A tryptophan on a loop marks one side of this site on thialysine N-epsilon-acetyltransferase-like isoform X2, from Haliotis. The structures and binding effects described here are inferred by computation, not observed.

The target, possibly one domain of the protein: MSRLSIMSDYIIRDARVEDCSEIFLMLKELHEHLKVLDHMTLEEEALKNDGFGEDKFFQCIVAEEKPSGEDKPALVGYLLYFWAYTTSAGRMMVVQDFYVRQTYRTQGTGSALWAHATKVALEKGCRKVEWIVHDWNVQAIKFYKKLGGVDMSKGEGWLVYRLDVNAMRSVVATDTVNKQ

The starting 66-residue minibinder: MDLYERLTIEERREFARVVSEEAYEVFGIILTAQSAYDFAFLYMEKHKDEDLNLEDLIELYVEDIS

Predicted starting complex, target first:
Amino acid sequence: MSRLSIMSDYIIRDARVEDCSEIFLMLKELHEHLKVLDHMTLEEEALKNDGFGEDKFFQCIVAEEKPSGEDKPALVGYLLYFWAYTTSAGRMMVVQDFYVRQTYRTQGTGSALWAHATKVALEKGCRKVEWIVHDWNVQAIKFYKKLGGVDMSKGEGWLVYRLDVNAMRSVVATDTVNKQ
Amino acid sequence: MDLYERLTIEERREFARVVSEEAYEVFGIILTAQSAYDFAFLYMEKHKDEDLNLEDLIELYVEDIS
Repeated sequence: MSRLSIMSDYIIRDARVEDCSEIFLMLKELHEHLKVLDHMTLEEEALKNDGFGEDKFFQCIVAEEKPSGEDKPALVGYLLYFWAYTTSAGRMMVVQDFYVRQTYRTQGTGSALWAHATKVALEKGCRKVEWIVHDWNVQAIKFYKKLGGVDMSKGEGWLVYRLDVNAMRSVVATDTVNKQ
Repeated sequence: MDLYERLTIEERREFARVVSEEAYEVFGIILTAQSAYDFAFLYMEKHKDEDLNLEDLIELYVEDIS
């Protein structure tokens, strides 16, 4: 165990499949805080399959608070990412989701999660890390600027386009529609 | 029509902003933009049959979470 681990109130590490029940509990608690638990549709088994099964749709880094006295460790944050690829530069990391519970014992957890993700990206030979943040999320934007993040949509005019499920079905149907 | 569909894109955006702001102010939770929209959607689904405008929805949410 490093000296830095001994001096901190939290540990940052890659998630393991054994973490899924604690991750799911944290997500349930978050839904309860925000008064939407009774409408939560995500199931623990789906989380296991999609993150730790044969086809991985995400990778996950967790922040774990060290025990205090007799309390068991609890998750206090996570960062979800996936691998992507550009034809111009090769590998990249896309951060999909990032959540941190701010307490006096977990101060700095967000920076630690992002440092770990960045280290993983560098080790994998990624040329960049990208993510999306909404323009009204002032707290997140302040944090991202401190990391050295650059607003590419304002600087270079990138747009996000999306097909919802109905649009996707329409595209497929256009390729197969016969004239009657 | 469900509450979500009755609100405009701008009204849904504003409610998602309120969800994000309240999560931070009340619980110290930093949500991503996507998470804030997801929670806003679930809350609107919870109240889908109610005749609420944006102001009513925000007042109800702030009361619930406080």

That tryptophan, Trp136, meets the binder's first two helices. Mid-site, a short binder strand hydrogen-bonds to the backbone of target Val100, while the second helix extends across a helical target patch from Leu30 to His39. Each step makes one replacement in the best binder so far, called the reference.

The first step is K46V, in the second helix, where the lysine hydrogen-bonds to the backbone of target Lys35 and rests against His39. The replacement is computed to be unfavorable. No reliable bound arrangement emerges, perhaps because valine is short and its side chain cannot donate a hydrogen bond.

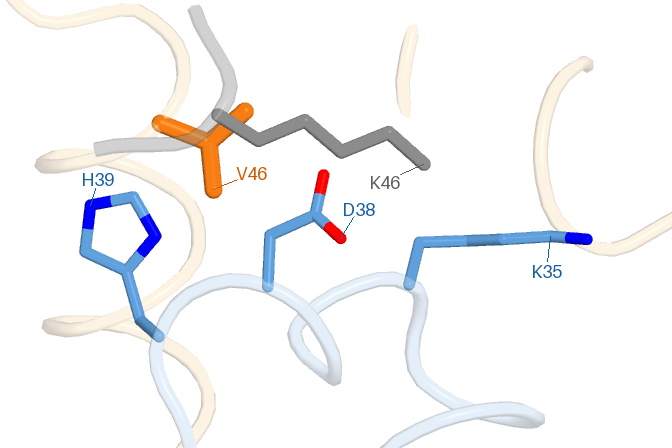
K46V is shown with the old side chain in gray, the new one in orange, and target Lys35, Asp38 and His39 in blue. Here and below, any dashes link polar atoms that lie close in one sampled model; the description keeps to bonds found in a majority of the models.

R17L changes a first-helix arginine that lies against target Trp136. This is predicted to diminish binding. The binder's placement becomes uncertain; leucine may lack the reach or flat surface to cover the indole ring.

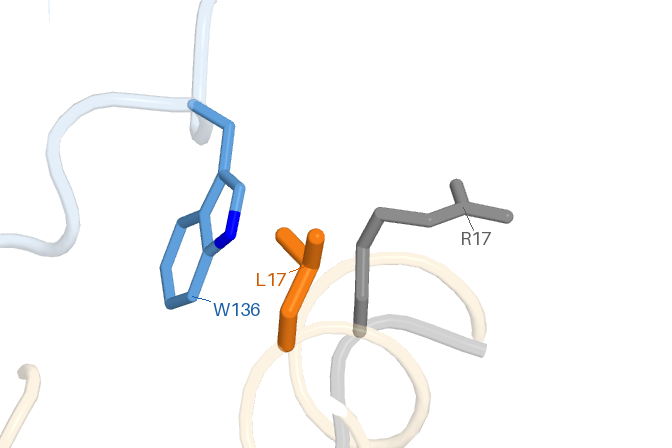
R17L appears beside target Trp136.

In the second helix, L42M replaces a leucine touching target Val36 and His39. The prediction is essentially unchanged, so leucine stays. Methionine keeps Val36 and trades His39 for His31, apparently an even exchange for a flexible nonpolar chain.

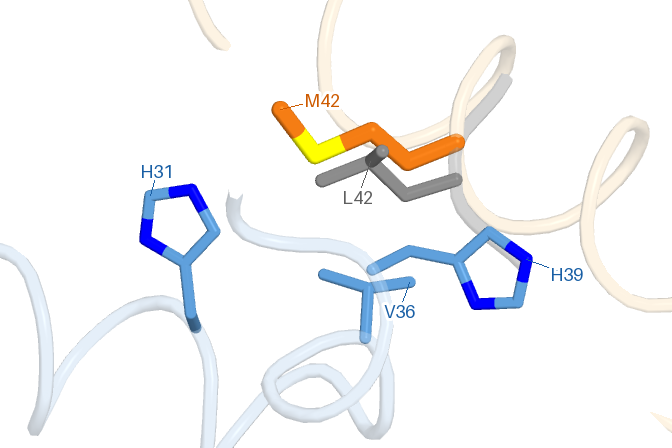
L42M is shown with target His31, Val36 and His39.

L42Y puts an aromatic ring at the same position by target Val36 and His39. The modelled interface deteriorates. No dependable complex is found, and the rigid ring may be too bulky for a space that accepts leucine or methionine.

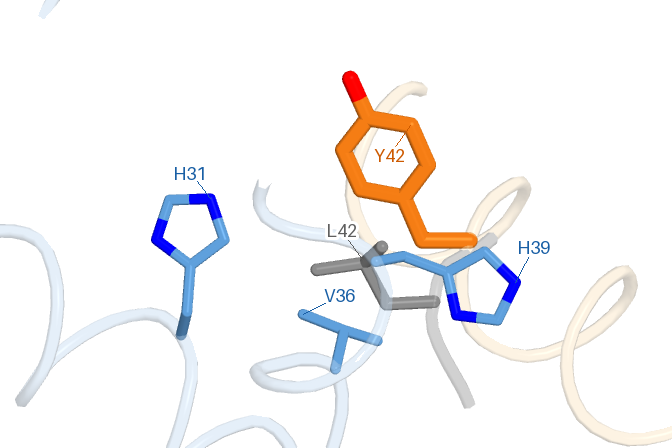
Target His31, Val36 and His39 accompany L42Y.

K46R returns to the lysine that contacts target Lys35 and His39. It comes out level with the reference in the prediction and is not kept. Arginine preserves both the hydrogen bond and the packing, suggesting that a long donor supplies what valine could not.

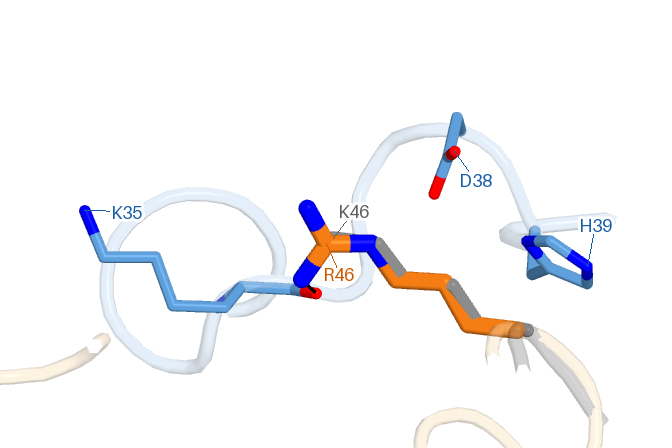
K46R is drawn with target Lys35, Asp38 and His39.

A33T enlarges a second-helix alanine tucked against target Val133 and His134. Little change in affinity is expected, and alanine stays. Threonine only grazes target His134 and Asn137, so its added atoms seem to contribute little.

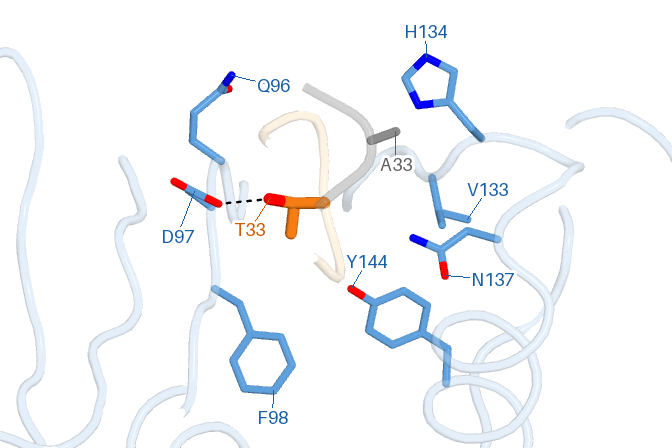
A33T sits among target residues including Val133, His134 and Asn137.

Y24V removes a first-helix ring that leans on target Gln139. The variant comes out behind in the prediction. It cannot be placed with confidence, possibly because valine spans less distance and suits a helix less well.

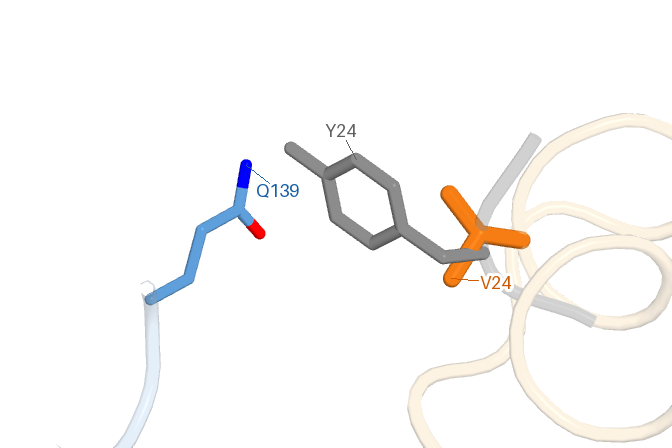
Y24V is shown near target Gln139.

In the third helix, D64W replaces an aspartate that only brushes target Lys35. The replacement is expected to reduce affinity. No trustworthy binding geometry results, and the faint original contact does not explain why.

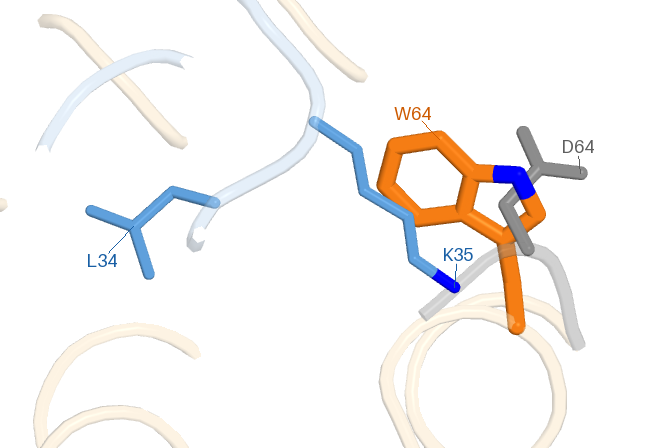
D64W appears with target Leu34 and Lys35.

S20Q lengthens a first-helix serine lying against target Trp136. This is computed to be strongly unfavorable. The complex is no longer well defined, plausibly because glutamine crowds a ring that serine lets approach closely.

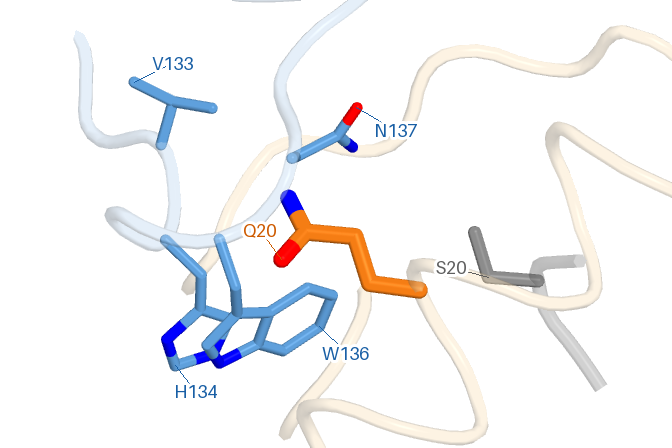
S20Q is drawn with target Val133, His134, Trp136 and Asn137.

T32S alters the loop after the binder's strand, where threonine hydrogen-bonds to target Asp97 and touches both it and Phe98. The modelled interface improves, and this variant becomes the reference. Serine keeps those contacts and adds a backbone-to-backbone hydrogen bond with Phe98, although binder Leu31 loses target Leu34 and binder Leu42 loses target His39. Removing the methyl group may let the loop settle closer to the target strand.

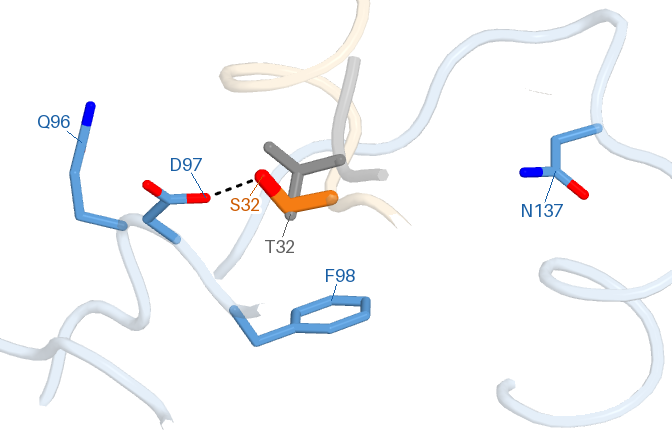
T32S is shown with target Gln96, Asp97, Phe98 and Asn137.

F39N replaces a second-helix phenylalanine nestled among target Leu30, His31, Leu34 and Val36. Binding is predicted to diminish. Asparagine retains only Leu34, and contacts shift elsewhere. A small polar amide probably leaves this largely nonpolar patch poorly covered.

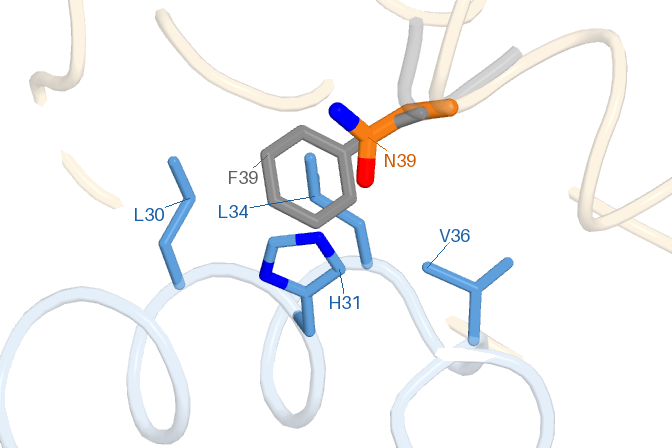
Target Leu30, His31, Leu34 and Val36 are drawn with F39N.

On the binder's strand, L31I changes a leucine that touches target Leu30. It comes out ahead in the prediction and joins T32S in the reference. Isoleucine only skims target Leu30 and Phe98, but binder Arg13 gains contact with target His134, and binder Ala33 and Ala36 with target Trp136. The recent backbone bond to Phe98 disappears, as does Ala33's contact with target Val133. Isoleucine's preference for strands may help seat the binder, though its own contacts do not explain the gain.

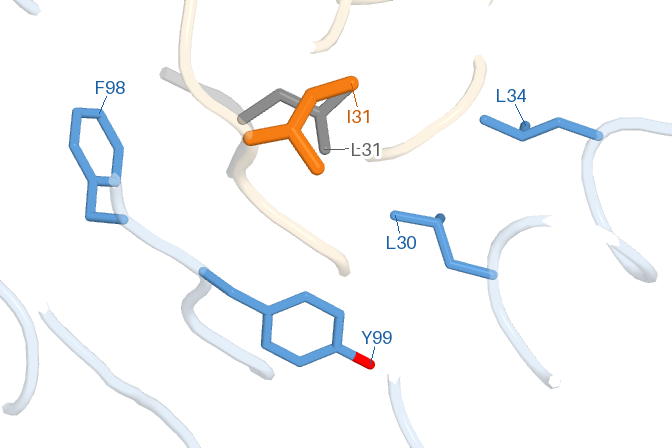
L31I appears with target Leu30, Leu34, Phe98 and Tyr99.

I30R changes the neighboring strand residue, which pairs its backbone with target Val100 and rests on Gln102. The modelled interface deteriorates sharply. No credible docked structure remains; a long, charged side chain may unsettle the strand pairing.

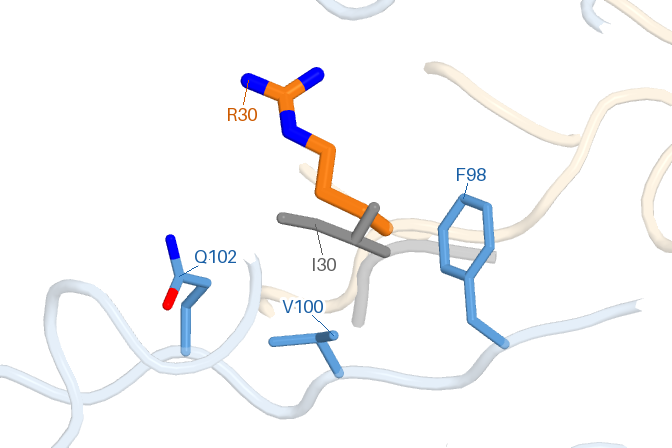
I30R is laid onto the earlier design's pose, with target Phe98, Val100 and Gln102.

Y61F removes the hydroxyl from a third-helix tyrosine that scarcely reaches target Leu34. The replacement is predicted to boost binding greatly and is carried forward. Phenylalanine now sits against Leu34, while binder Phe27 gives up its contact there. The likely advantage is that the ring can meet a nonpolar side chain without burying a polar group.

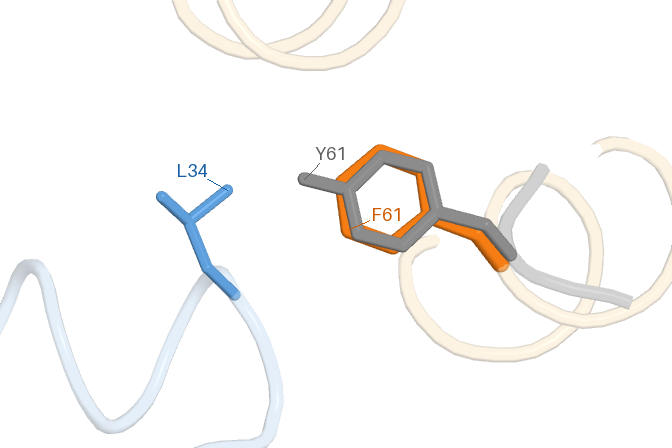
Y61F is shown beside target Leu34.

Q34I replaces a second-helix glutamine in glancing contact with target Gln96 and Ile132. It is computed to be neutral and is not adopted. Isoleucine merely brushes Gln96, so neither side chain appears to contribute much.

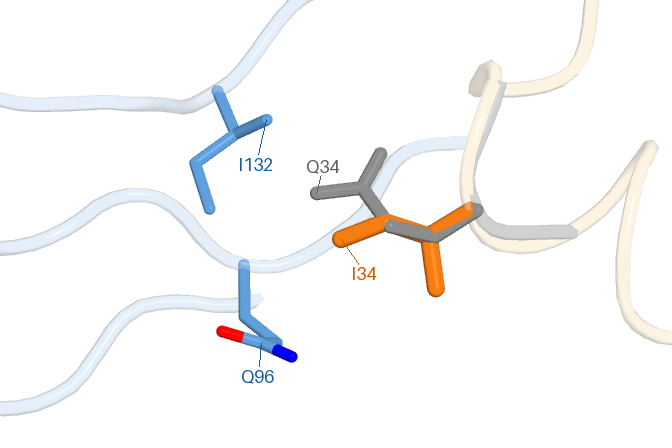
Q34I is drawn with target Gln96 and Ile132.

R17W revisits the arginine against target Trp136. Expected affinity is about the same, and arginine stays. The new ring keeps that contact, while binder Ala16 takes over from Ser20 in touching Trp136. Arginine and tryptophan both offer an extended, flat group, which may be what leucine lacked.

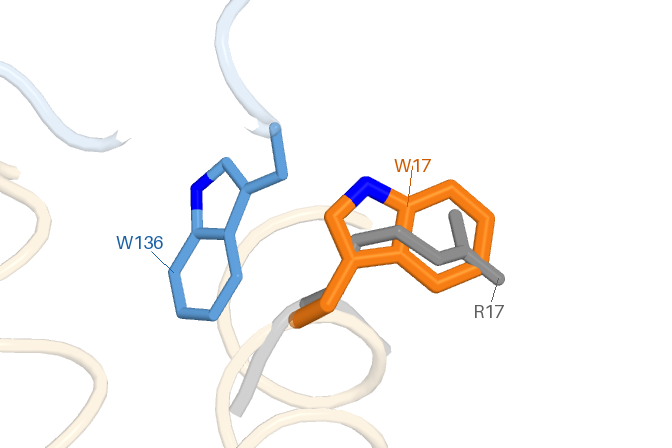
Target Trp136 appears with R17W.

A36L enlarges a second-helix alanine that also touches target Trp136. The variant falls behind in the prediction. Leucine finds no lasting partner, binder Ser32 loses its hydrogen bond and packing with target Asp97, and binder Ala33 loses target His134. New first-helix contacts with target Trp136 and Gln139 suggest that the extra bulk shifts the binder.

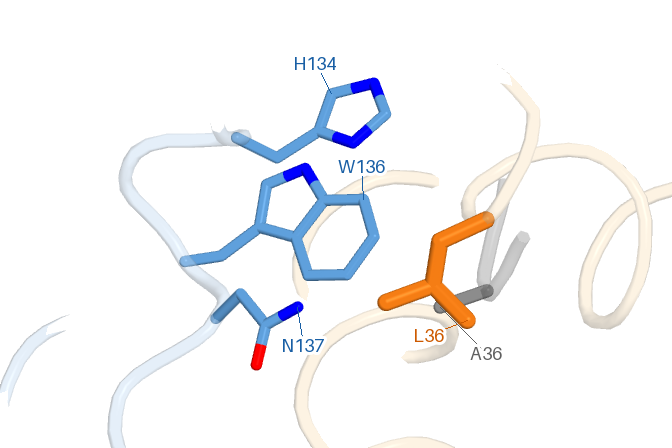
A36L is shown with target His134, Trp136 and Asn137.

The best design overall carries T32S, L31I and Y61F, and comes out far ahead of the start in the prediction, with a confidently modelled interface.

Its sequence: MDLYERLTIEERREFARVVSEEAYEVFGIIISAQSAYDFAFLYMEKHKDEDLNLEDLIELFVEDIS

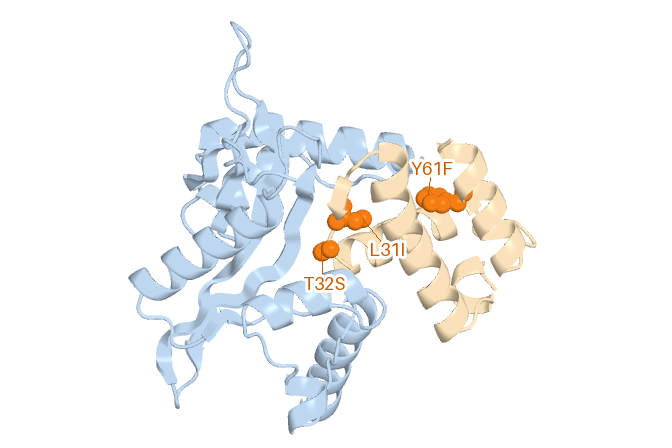
The final complex shows the target in pale blue and the binder in pale orange, with side chains that differ from the start as orange spheres.

For this target, the predictions favor a binder that engages three regions. Around target Trp136, they favor small side chains at binder positions 20 and 36 and a long one with a flat face at 17. Alongside these, binder Arg13 forms a salt bridge with target Asp135, and binder Tyr37 hydrogen-bonds to target His134. Along the target strand, they favor isoleucines at binder positions 30 and 31, backbone pairing with target Val100 and Gln102, and a serine at 32 that joins binder Ser35 in hydrogen-bonding to target Asp97.

On the helical patch around target Leu34, the predictions favor phenylalanines at binder positions 39 and 61, leucine or methionine at 42, and a long hydrogen-bond donor at 46. They disfavor added bulk at 20 or 36, arginine at 30, a small polar residue at 39, large rings at 42 or 64, and shortening 24 or 46 to valine.